Side-chain recognition between a minibinder and a catfish coxsackievirus and adenovirus receptor homolog

The target was the coxsackievirus and adenovirus receptor homolog from Siluroidei, possibly only part of the full protein: MNVSWIFFTFLLLIHTVPVQSVEGFIGESVILPCTFTQNPPVVFWRDEGTRTVCDISGGEASFDEQHSNYKHRVQIFPSKIKEGNFSIKLSNLQHSDGGTYTCTDPSKGLDQQVQLKVEEKPTTPEGKGRRVTPESTSTQRNGDSPRRADDLLTFLLGCALLYSLTF

The starting design was a helical minibinder of 72 residues: MHEYRKIYKILKKIYKILEKKATKKSLMQLSYGRGLLKMLKKEIKKGGSKENIEMIIEYIIKIYEKIIKLQQ

Here is the predicted structure of the unmutated complex.
Amino acid sequence: MNVSWIFFTFLLLIHTVPVQSVEGFIGESVILPCTFTQNPPVVFWRDEGTRTVCDISGGEASFDEQHSNYKHRVQIFPSKIKEGNFSIKLSNLQHSDGGTYTCTDPSKGLDQQVQLKVEEKPTTPEGKGRRVTPESTSTQRNGDSPRRADDLLTFLLGCALLYSLTF
Amino acid sequence: MHEYRKIYKILKKIYKILEKKATKKSLMQLSYGRGLLKMLKKEIKKGGSKENIEMIIEYIIKIYEKIIKLQQ
Repeated sequence: MNVSWIFFTFLLLIHTVPVQSVEGFIGESVILPCTFTQNPPVVFWRDEGTRTVCDISGGEASFDEQHSNYKHRVQIFPSKIKEGNFSIKLSNLQHSDGGTYTCTDPSKGLDQQVQLKVEEKPTTPEGKGRRVTPESTSTQRNGDSPRRADDLLTFLLGCALLYSLTF
Repeated sequence: MHEYRKIYKILKKIYKILEKKATKKSLMQLSYGRGLLKMLKKEIKKGGSKENIEMIIEYIIKIYEKIIKLQQ
């Protein structure tokens, strides 16, 4: 029983490998990460409404089927594509950009999901005054990392608690 | 001659049939099929290699098989 439950929980954890999360502020840019172990010849980027963000073929981006919401706001990194890195940059973030994005290798049916959270910049205590220091612009911002660590910590604490109750 | 253009036209007609039968489950795969059809058209127009054209055709066929399964 206990071994079967741990095994089942482990299978659920493998099956629910954490979706990558990124955070950005309105008007700024964010990187949506996607990496494959092989270099697939075709990769599709879609939002949760199945709208086309861009299509990547032969190391080049195609915007022919791109939804108008993303027009002129999406860049690829051609030098990284040779390494199997199909990450894209989404610029001039809008509140409506928030949601889940899927990066897919259609030949193998493999996809990766990225959750994008778009926030407004905090206001100062004195209203819309300016703090022109790097700390105020970078503080509390998850432009590049910390929220993933918090999600992972919460997940590990949940696993540890479950293990303690089982054993 | 341009047998690939005939194949493209057939694949486009099939896509329209699949699109009319779309379900919530098949919408994402339909979006992939639309992207692949566009890639195929462009590759044929620029005179791309036989290998590239046939690779894209193979992907389209696989996507269509998935769509049909999802729409049963």

The site lay across several target strands and their adjoining loops. Val42 and Phe44 offered a nonpolar patch, with Arg46, Thr50 and Thr104 nearby, while Asp55, Ser57, Ser62, Asp64 and Glu65 formed a polar, acidic flank. The binder's second helix made most of the contacts, and its third reached Pro41, Val42 and Ser107.

All structures and effects described here are model predictions, untested by experiment. Each variant was compared with the parent, meaning the best design up to that point, and every substitution was in the binder.

The first variant combined Y32H and I56Y, and computed binding went up. Tyr32, in the second helix, had rested against the target's Phe44, Arg46 and Thr104. Histidine kept a flat ring against them but gave up the hydrogen bond to Thr104. In the third helix, Tyr56 reached target Ser57 with a hydrogen bond, where isoleucine had made no lasting contact. The binder also shifted, bringing its Leu27 and Ser31 to target Thr50, so neither substitution could be credited alone. This variant became the parent.

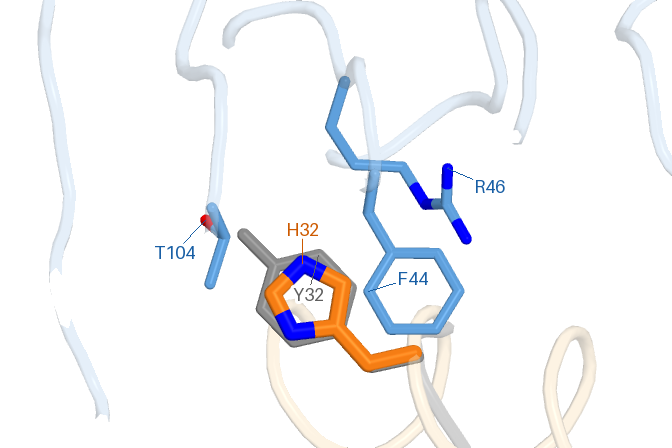
Y32H near target Phe44, Arg46 and Thr104, with the old binder laid onto the new pose, the old side chain in gray, the new one in orange and target residues in blue. Each close-up shows one of several predicted models, with close polar atoms joined by dashes; some don't hold up in repeat predictions, and the text doesn't count them.

With S31V and E65L, computed binding fell sharply. The binder's Ser31 had been hydrogen-bonded to target Arg46 and to the backbone of Thr50. Valine, which has no hydroxyl, merely leaned on Arg46, and the binder moved, drawing its Leu27 away from Thr50. Binder position 65 had no regular target partner in either form, making the lost hydrogen bonds the likelier cause.

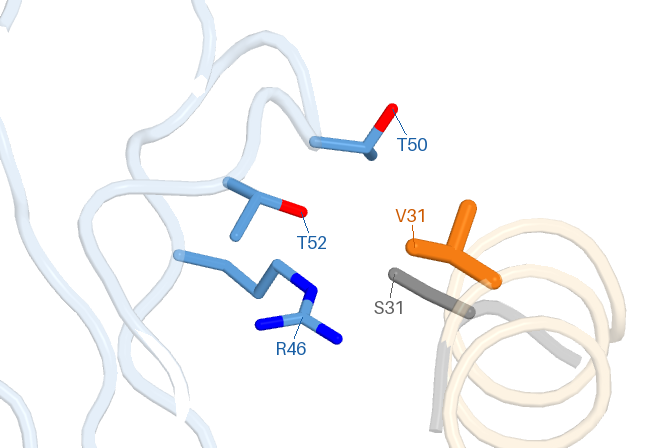
S31V beside target Arg46, Thr50 and Thr52.

Pairing H32D with E65D lowered computed binding. Asp32 stayed against target Phe44 and formed a salt bridge with Arg46, but lost histidine's packing against Arg46 and Thr104. The binder's Lys62 gained a hydrogen bond to the backbone of target Ser107, while its residue 65 remained uninvolved. The new polar bonds apparently did not repay the loss of the ring and the cost of stripping water from a carboxylate.

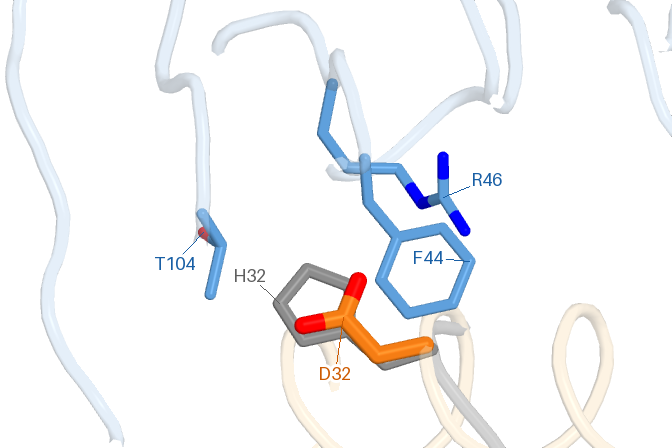
H32D with target Phe44, Arg46 and Thr104.

E54D left computed binding essentially unchanged. It shortened an acidic side chain in the third helix that made no sustained target contact before or after, and the parent was kept.

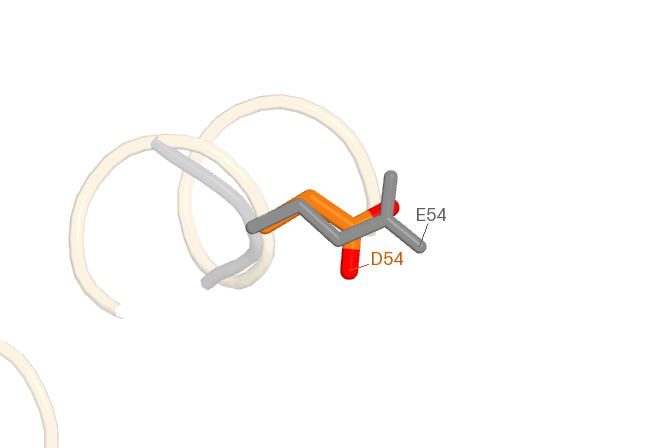
E54D, with no target residue close enough to be drawn.

Computed binding dropped steeply with H32N and Y56V. Asn32 touched target Phe44 and hydrogen-bonded to Arg46, but no longer lay against Thr104. Val56, short and nonpolar, could not reproduce tyrosine's bond to target Ser57, and the binder changed position. Either loss could have contributed.

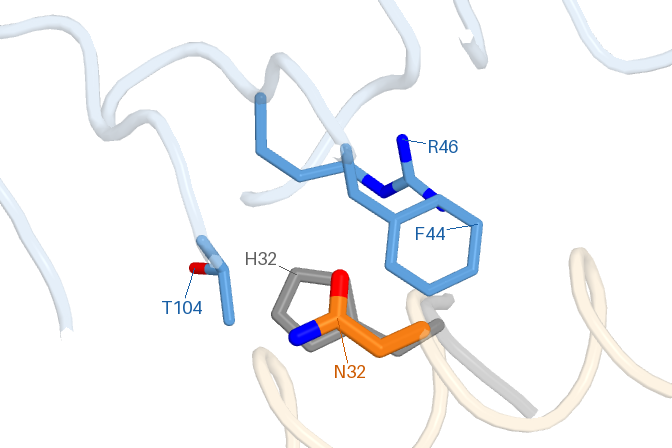
H32N among target Phe44, Arg46 and Thr104.

The combination of I14V and K66E made little difference to computed binding. Residue 14, in the first helix, had no persistent contact with the target. The binder's Lys66 had only grazed target Gly109, so reversing its charge removed little. Neither substitution was retained.

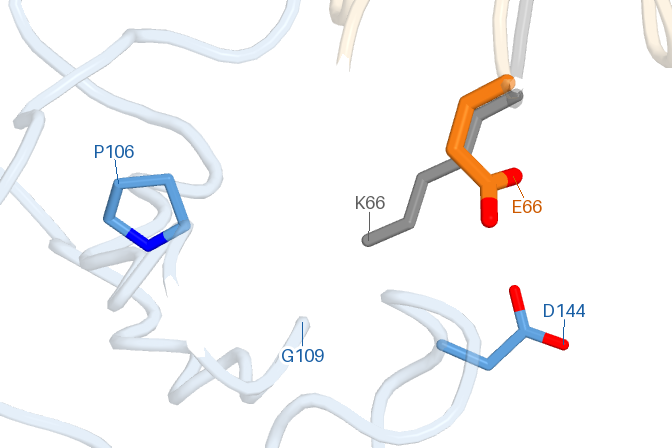
K66E with target Pro106, Gly109 and Asp144.

H32Q together with Y56T sent computed binding far down. Gln32 lay against target Phe44 and Thr104 and hydrogen-bonded to the latter, but lost Arg46. Thr56 carried a hydroxyl, yet made no bond to target Ser57. Tyrosine's reach probably mattered as well as its hydroxyl, although the accompanying substitution prevented a clean test.

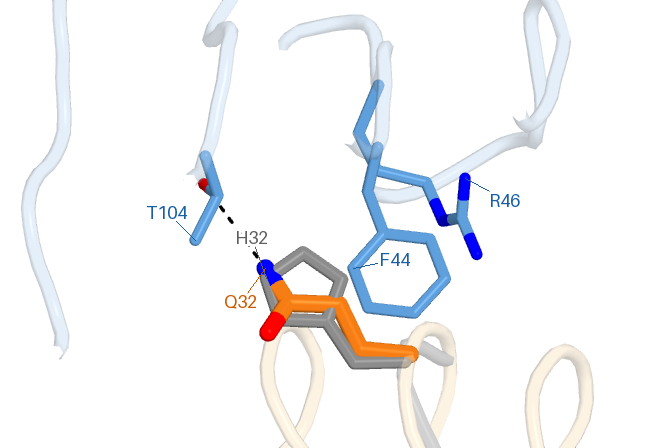
H32Q facing target Phe44, Arg46 and Thr104.

A large fall in computed binding followed M28N and L36W. In the parent's second helix, Met28 lay against target Arg46 and Thr50, and Leu36 against Phe44. The variant could not be placed reliably on the target, so its contacts were unknown. Tryptophan may have been too bulky beside Phe44, or asparagine a poor replacement for methionine's flexible, nonpolar chain.

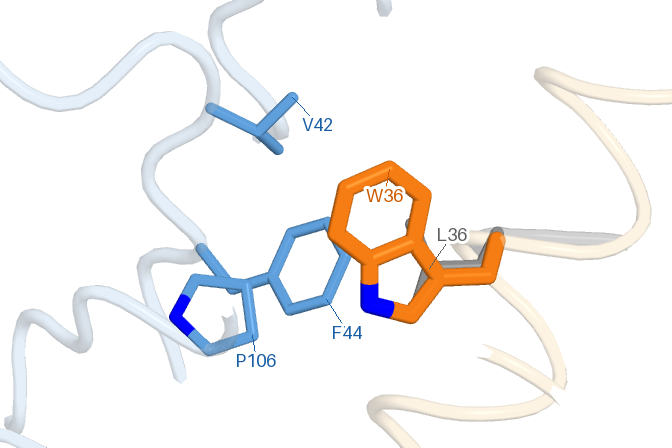
L36W near target Val42, Phe44 and Pro106.

For L36K with K69R, computed binding went down heavily, and again no dependable binding arrangement emerged. The binder's Lys69 had not engaged the target, and arginine preserved its charge. Suspicion therefore fell on position 36, where a charged side chain replaced the leucine that had covered target Phe44.

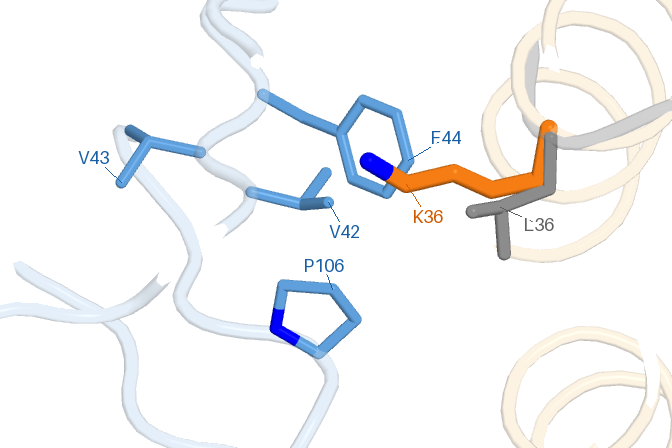
L36K near target Val42, Val43, Phe44 and Pro106, with the variant laid onto the earlier design's pose.

I10S and K13L, both in the first helix, held computed binding about level. The binder shifted, but neither position formed a stable target contact before or after. The parent stayed in place.

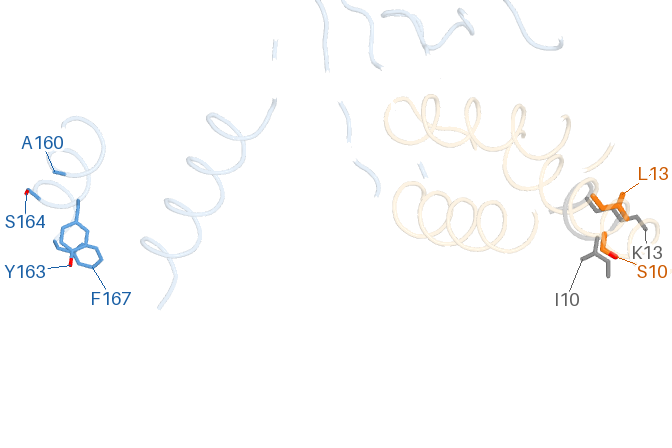
I10S and K13L with target Ala160, Tyr163, Ser164 and Phe167.

With K13Y and K69P, computed binding scarcely moved. Both positions remained outside the interface, and proline, which usually disrupts a helix, was perhaps tolerated because it came so near the chain's end. The binder settled differently and its Leu27 left target Thr50 at no evident net cost. The pair was not carried forward.

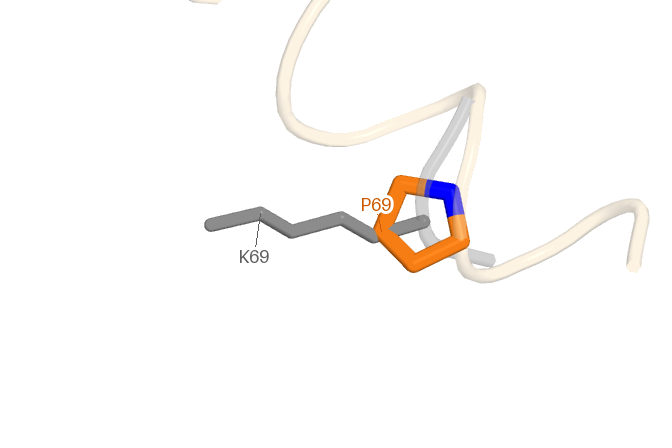
K69P, with the old binder laid onto the new pose and no target residue near enough to be drawn.

Introducing I14K and L36H greatly reduced computed binding and left the binder's placement uncertain. Lysine at 14 might have disturbed the binder's own fold, while histidine put a polar ring where leucine had met target Phe44. Every replacement of Leu36 had now accompanied a large loss. This suggested a need for a moderately sized aliphatic side chain, though none had been tried alone.

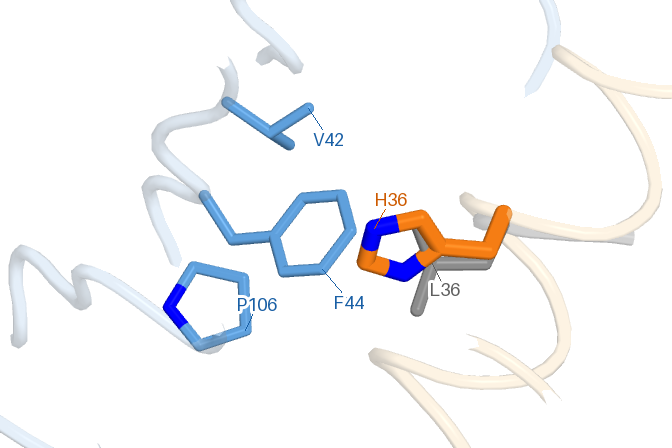
L36H beside target Val42, Phe44 and Pro106.

L27R had no appreciable effect on computed binding. Leucine had rested on target Thr50, whereas arginine only brushed it. That contact seemed to contribute little, and the parent was retained.

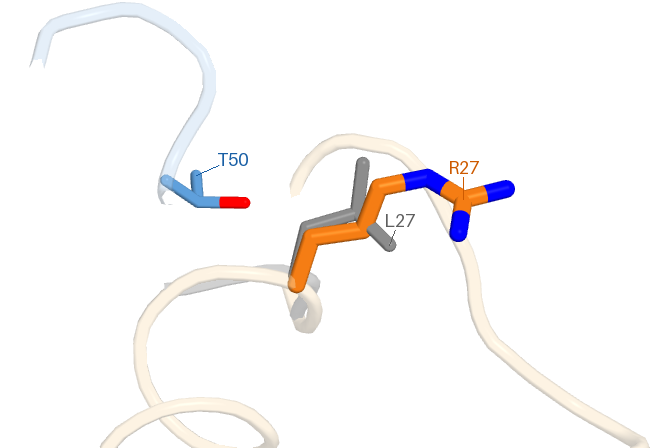
L27R next to target Thr50.

When M28N was combined with Y56I, computed binding went down by a wide margin. Asn28 kept target Thr50 but lost Arg46, and the binder's restored Ile56 made no bond to target Ser57. As the binder moved, its Leu27 and Lys38 also parted from target Thr50 and Asp64, respectively. Each removal of Tyr56 had coincided with a large decline, but always alongside another interface substitution.

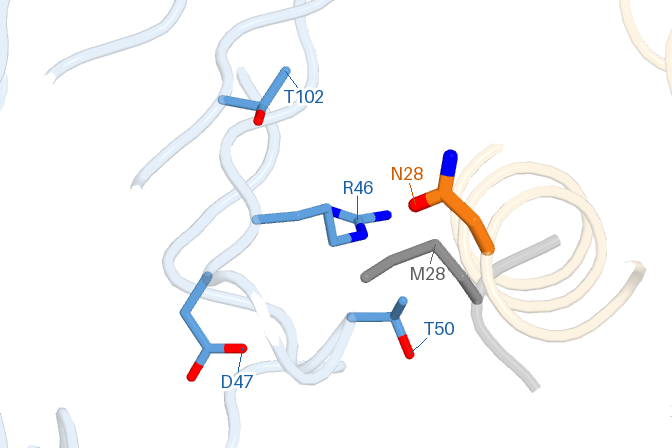
M28N with target Arg46, Asp47, Thr50 and Thr102.

Y59L, on its own, raised computed binding. Tyr59 in the third helix had touched target Pro41, Val42 and Ser107, whereas leucine rested on Ser107 alone in this variant. The contacts did not explain the gain, although a smaller side chain may have let the helix sit more comfortably against the loops. The variant became the new parent.

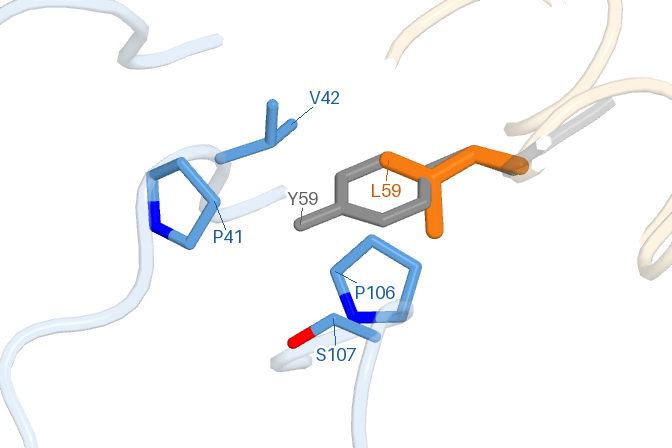
Y59L among target Pro41, Val42, Pro106 and Ser107.

Computed binding was about the same after G35Q. Glycine in the second helix had only skirted target Asp55 and Glu65. Glutamine reached Phe44 and Asp55 and hydrogen-bonded to Asp55 and Ser62. However, the binder's Ser31 lost its backbone bond to target Arg46 and its bond to Thr50, and its Lys38 withdrew from Asp64. Gains and losses seemingly cancelled, and Gly35 was kept.

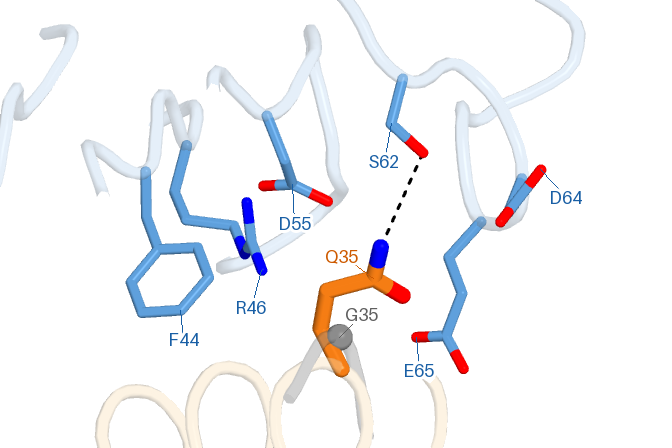
G35Q with target Phe44, Arg46, Asp55, Ser62, Asp64 and Glu65.

L27Y with K66E brought no real change in computed binding. Tyr27 lay on target Thr50 as leucine had, finding no further partner, and Glu66 gave up only the faint contact with target Gly109. Neither was adopted.

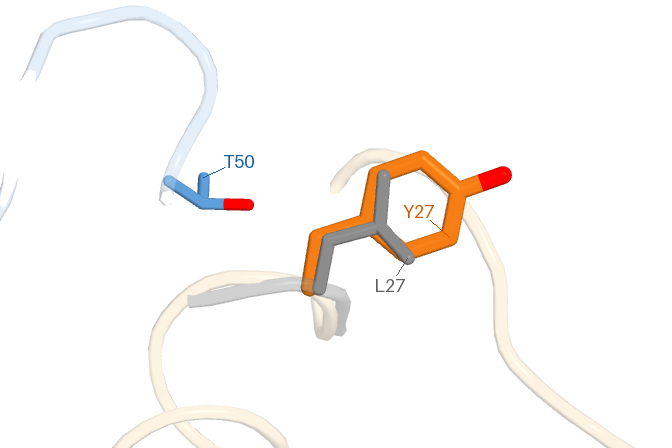
L27Y alongside target Thr50.

The variant carrying M39F and I63T showed an increase in computed binding. Met39 in the second helix had touched target Val42, Asp55 and Ser57. Phenylalanine left Val42 but spread over the target's Asp55, Ile56, Ser57 and Ser62. A broad, rigid ring plausibly covered this strand surface better than a flexible chain. Residue 63 had no regular target contact, but an indirect effect could not be excluded. Both substitutions passed into the parent.

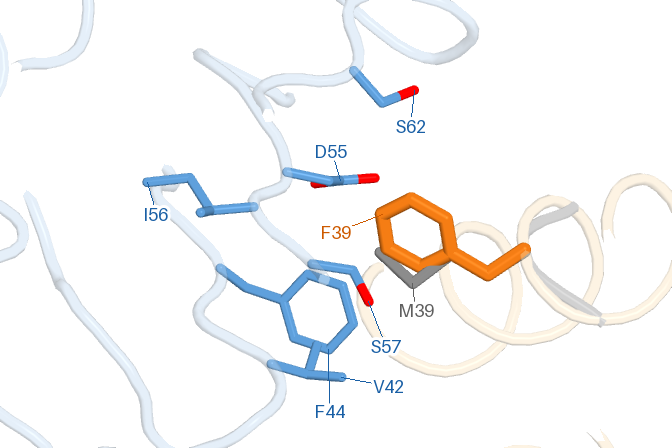
M39F with target Val42, Phe44, Asp55, Ile56, Ser57 and Ser62.

K38Y neither raised nor lowered computed binding appreciably. Lys38 had lain against target Asp64 and Glu65, forming a salt bridge with the latter. Tyrosine stayed against both and exchanged the salt bridge for a hydrogen bond to Asp64, while the binder's Arg34 lost its packing against target Glu65. The exchange appeared to be even, and lysine remained.

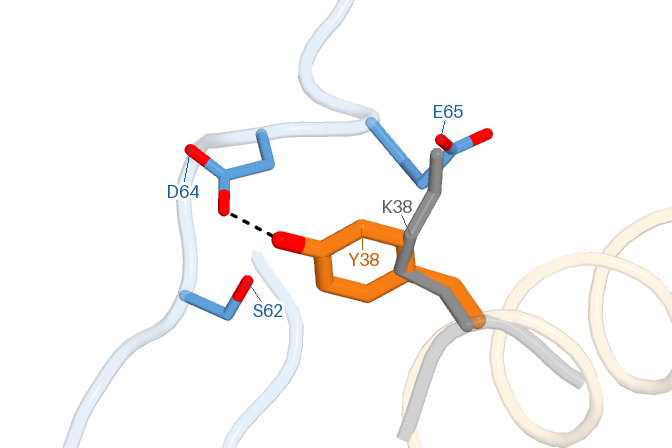
K38Y near target Ser62, Asp64 and Glu65.

The best design overall carried Y32H, M39F, I56Y, Y59L and I63T. Its computed binding was far above that of the starting design, and its interface was predicted with confidence. In this complex the binder's Leu59 touched target Val42 as well as Ser107, and its Lys62 hydrogen-bonded to the Ser107 backbone.

Its sequence was: MHEYRKIYKILKKIYKILEKKATKKSLMQLSHGRGLLKFLKKEIKKGGSKENIEMYIELIIKTYEKIIKLQQ

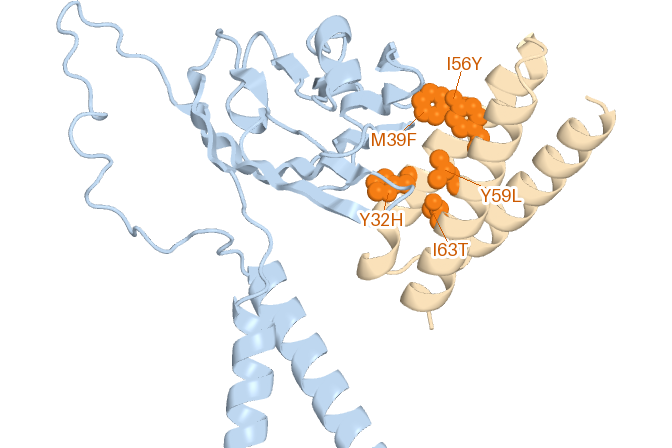
The whole final complex, with the target in pale blue, the binder in pale orange and the side chains that differ from the start as orange spheres.

Taken together, the predictions favored a second helix that presented leucine at 36 to target Phe44 and a ring such as histidine at 32 to Phe44, Arg46 and Thr104. Beside these, they favored a small hydrogen-bonding serine at 31 and methionine at 28, both serving target Arg46 and Thr50. Phenylalanine at 39 suited the strand from Asp55 to Ser57, and the third helix did best with tyrosine at 56 reaching Ser57 and leucine at 59 near Val42 and Ser107. The binder's Arg34, Lys38 and Lys42 complemented the acidic Asp64 and Glu65 of the target, although tyrosine served about as well at 38.

The predictions argued against bulky, charged or polar replacements at 36, valine at 31, asparagine at 28, acid or amide side chains at 32, and short side chains at 56, with the reservation that all were tried in pairs. Position 27 tolerated varied chemistry, and most substitutions away from the interface had little effect. Additional hydrogen bonds or salt bridges brought no predicted benefit when they came at the expense of the contacts around target Phe44 and Arg46.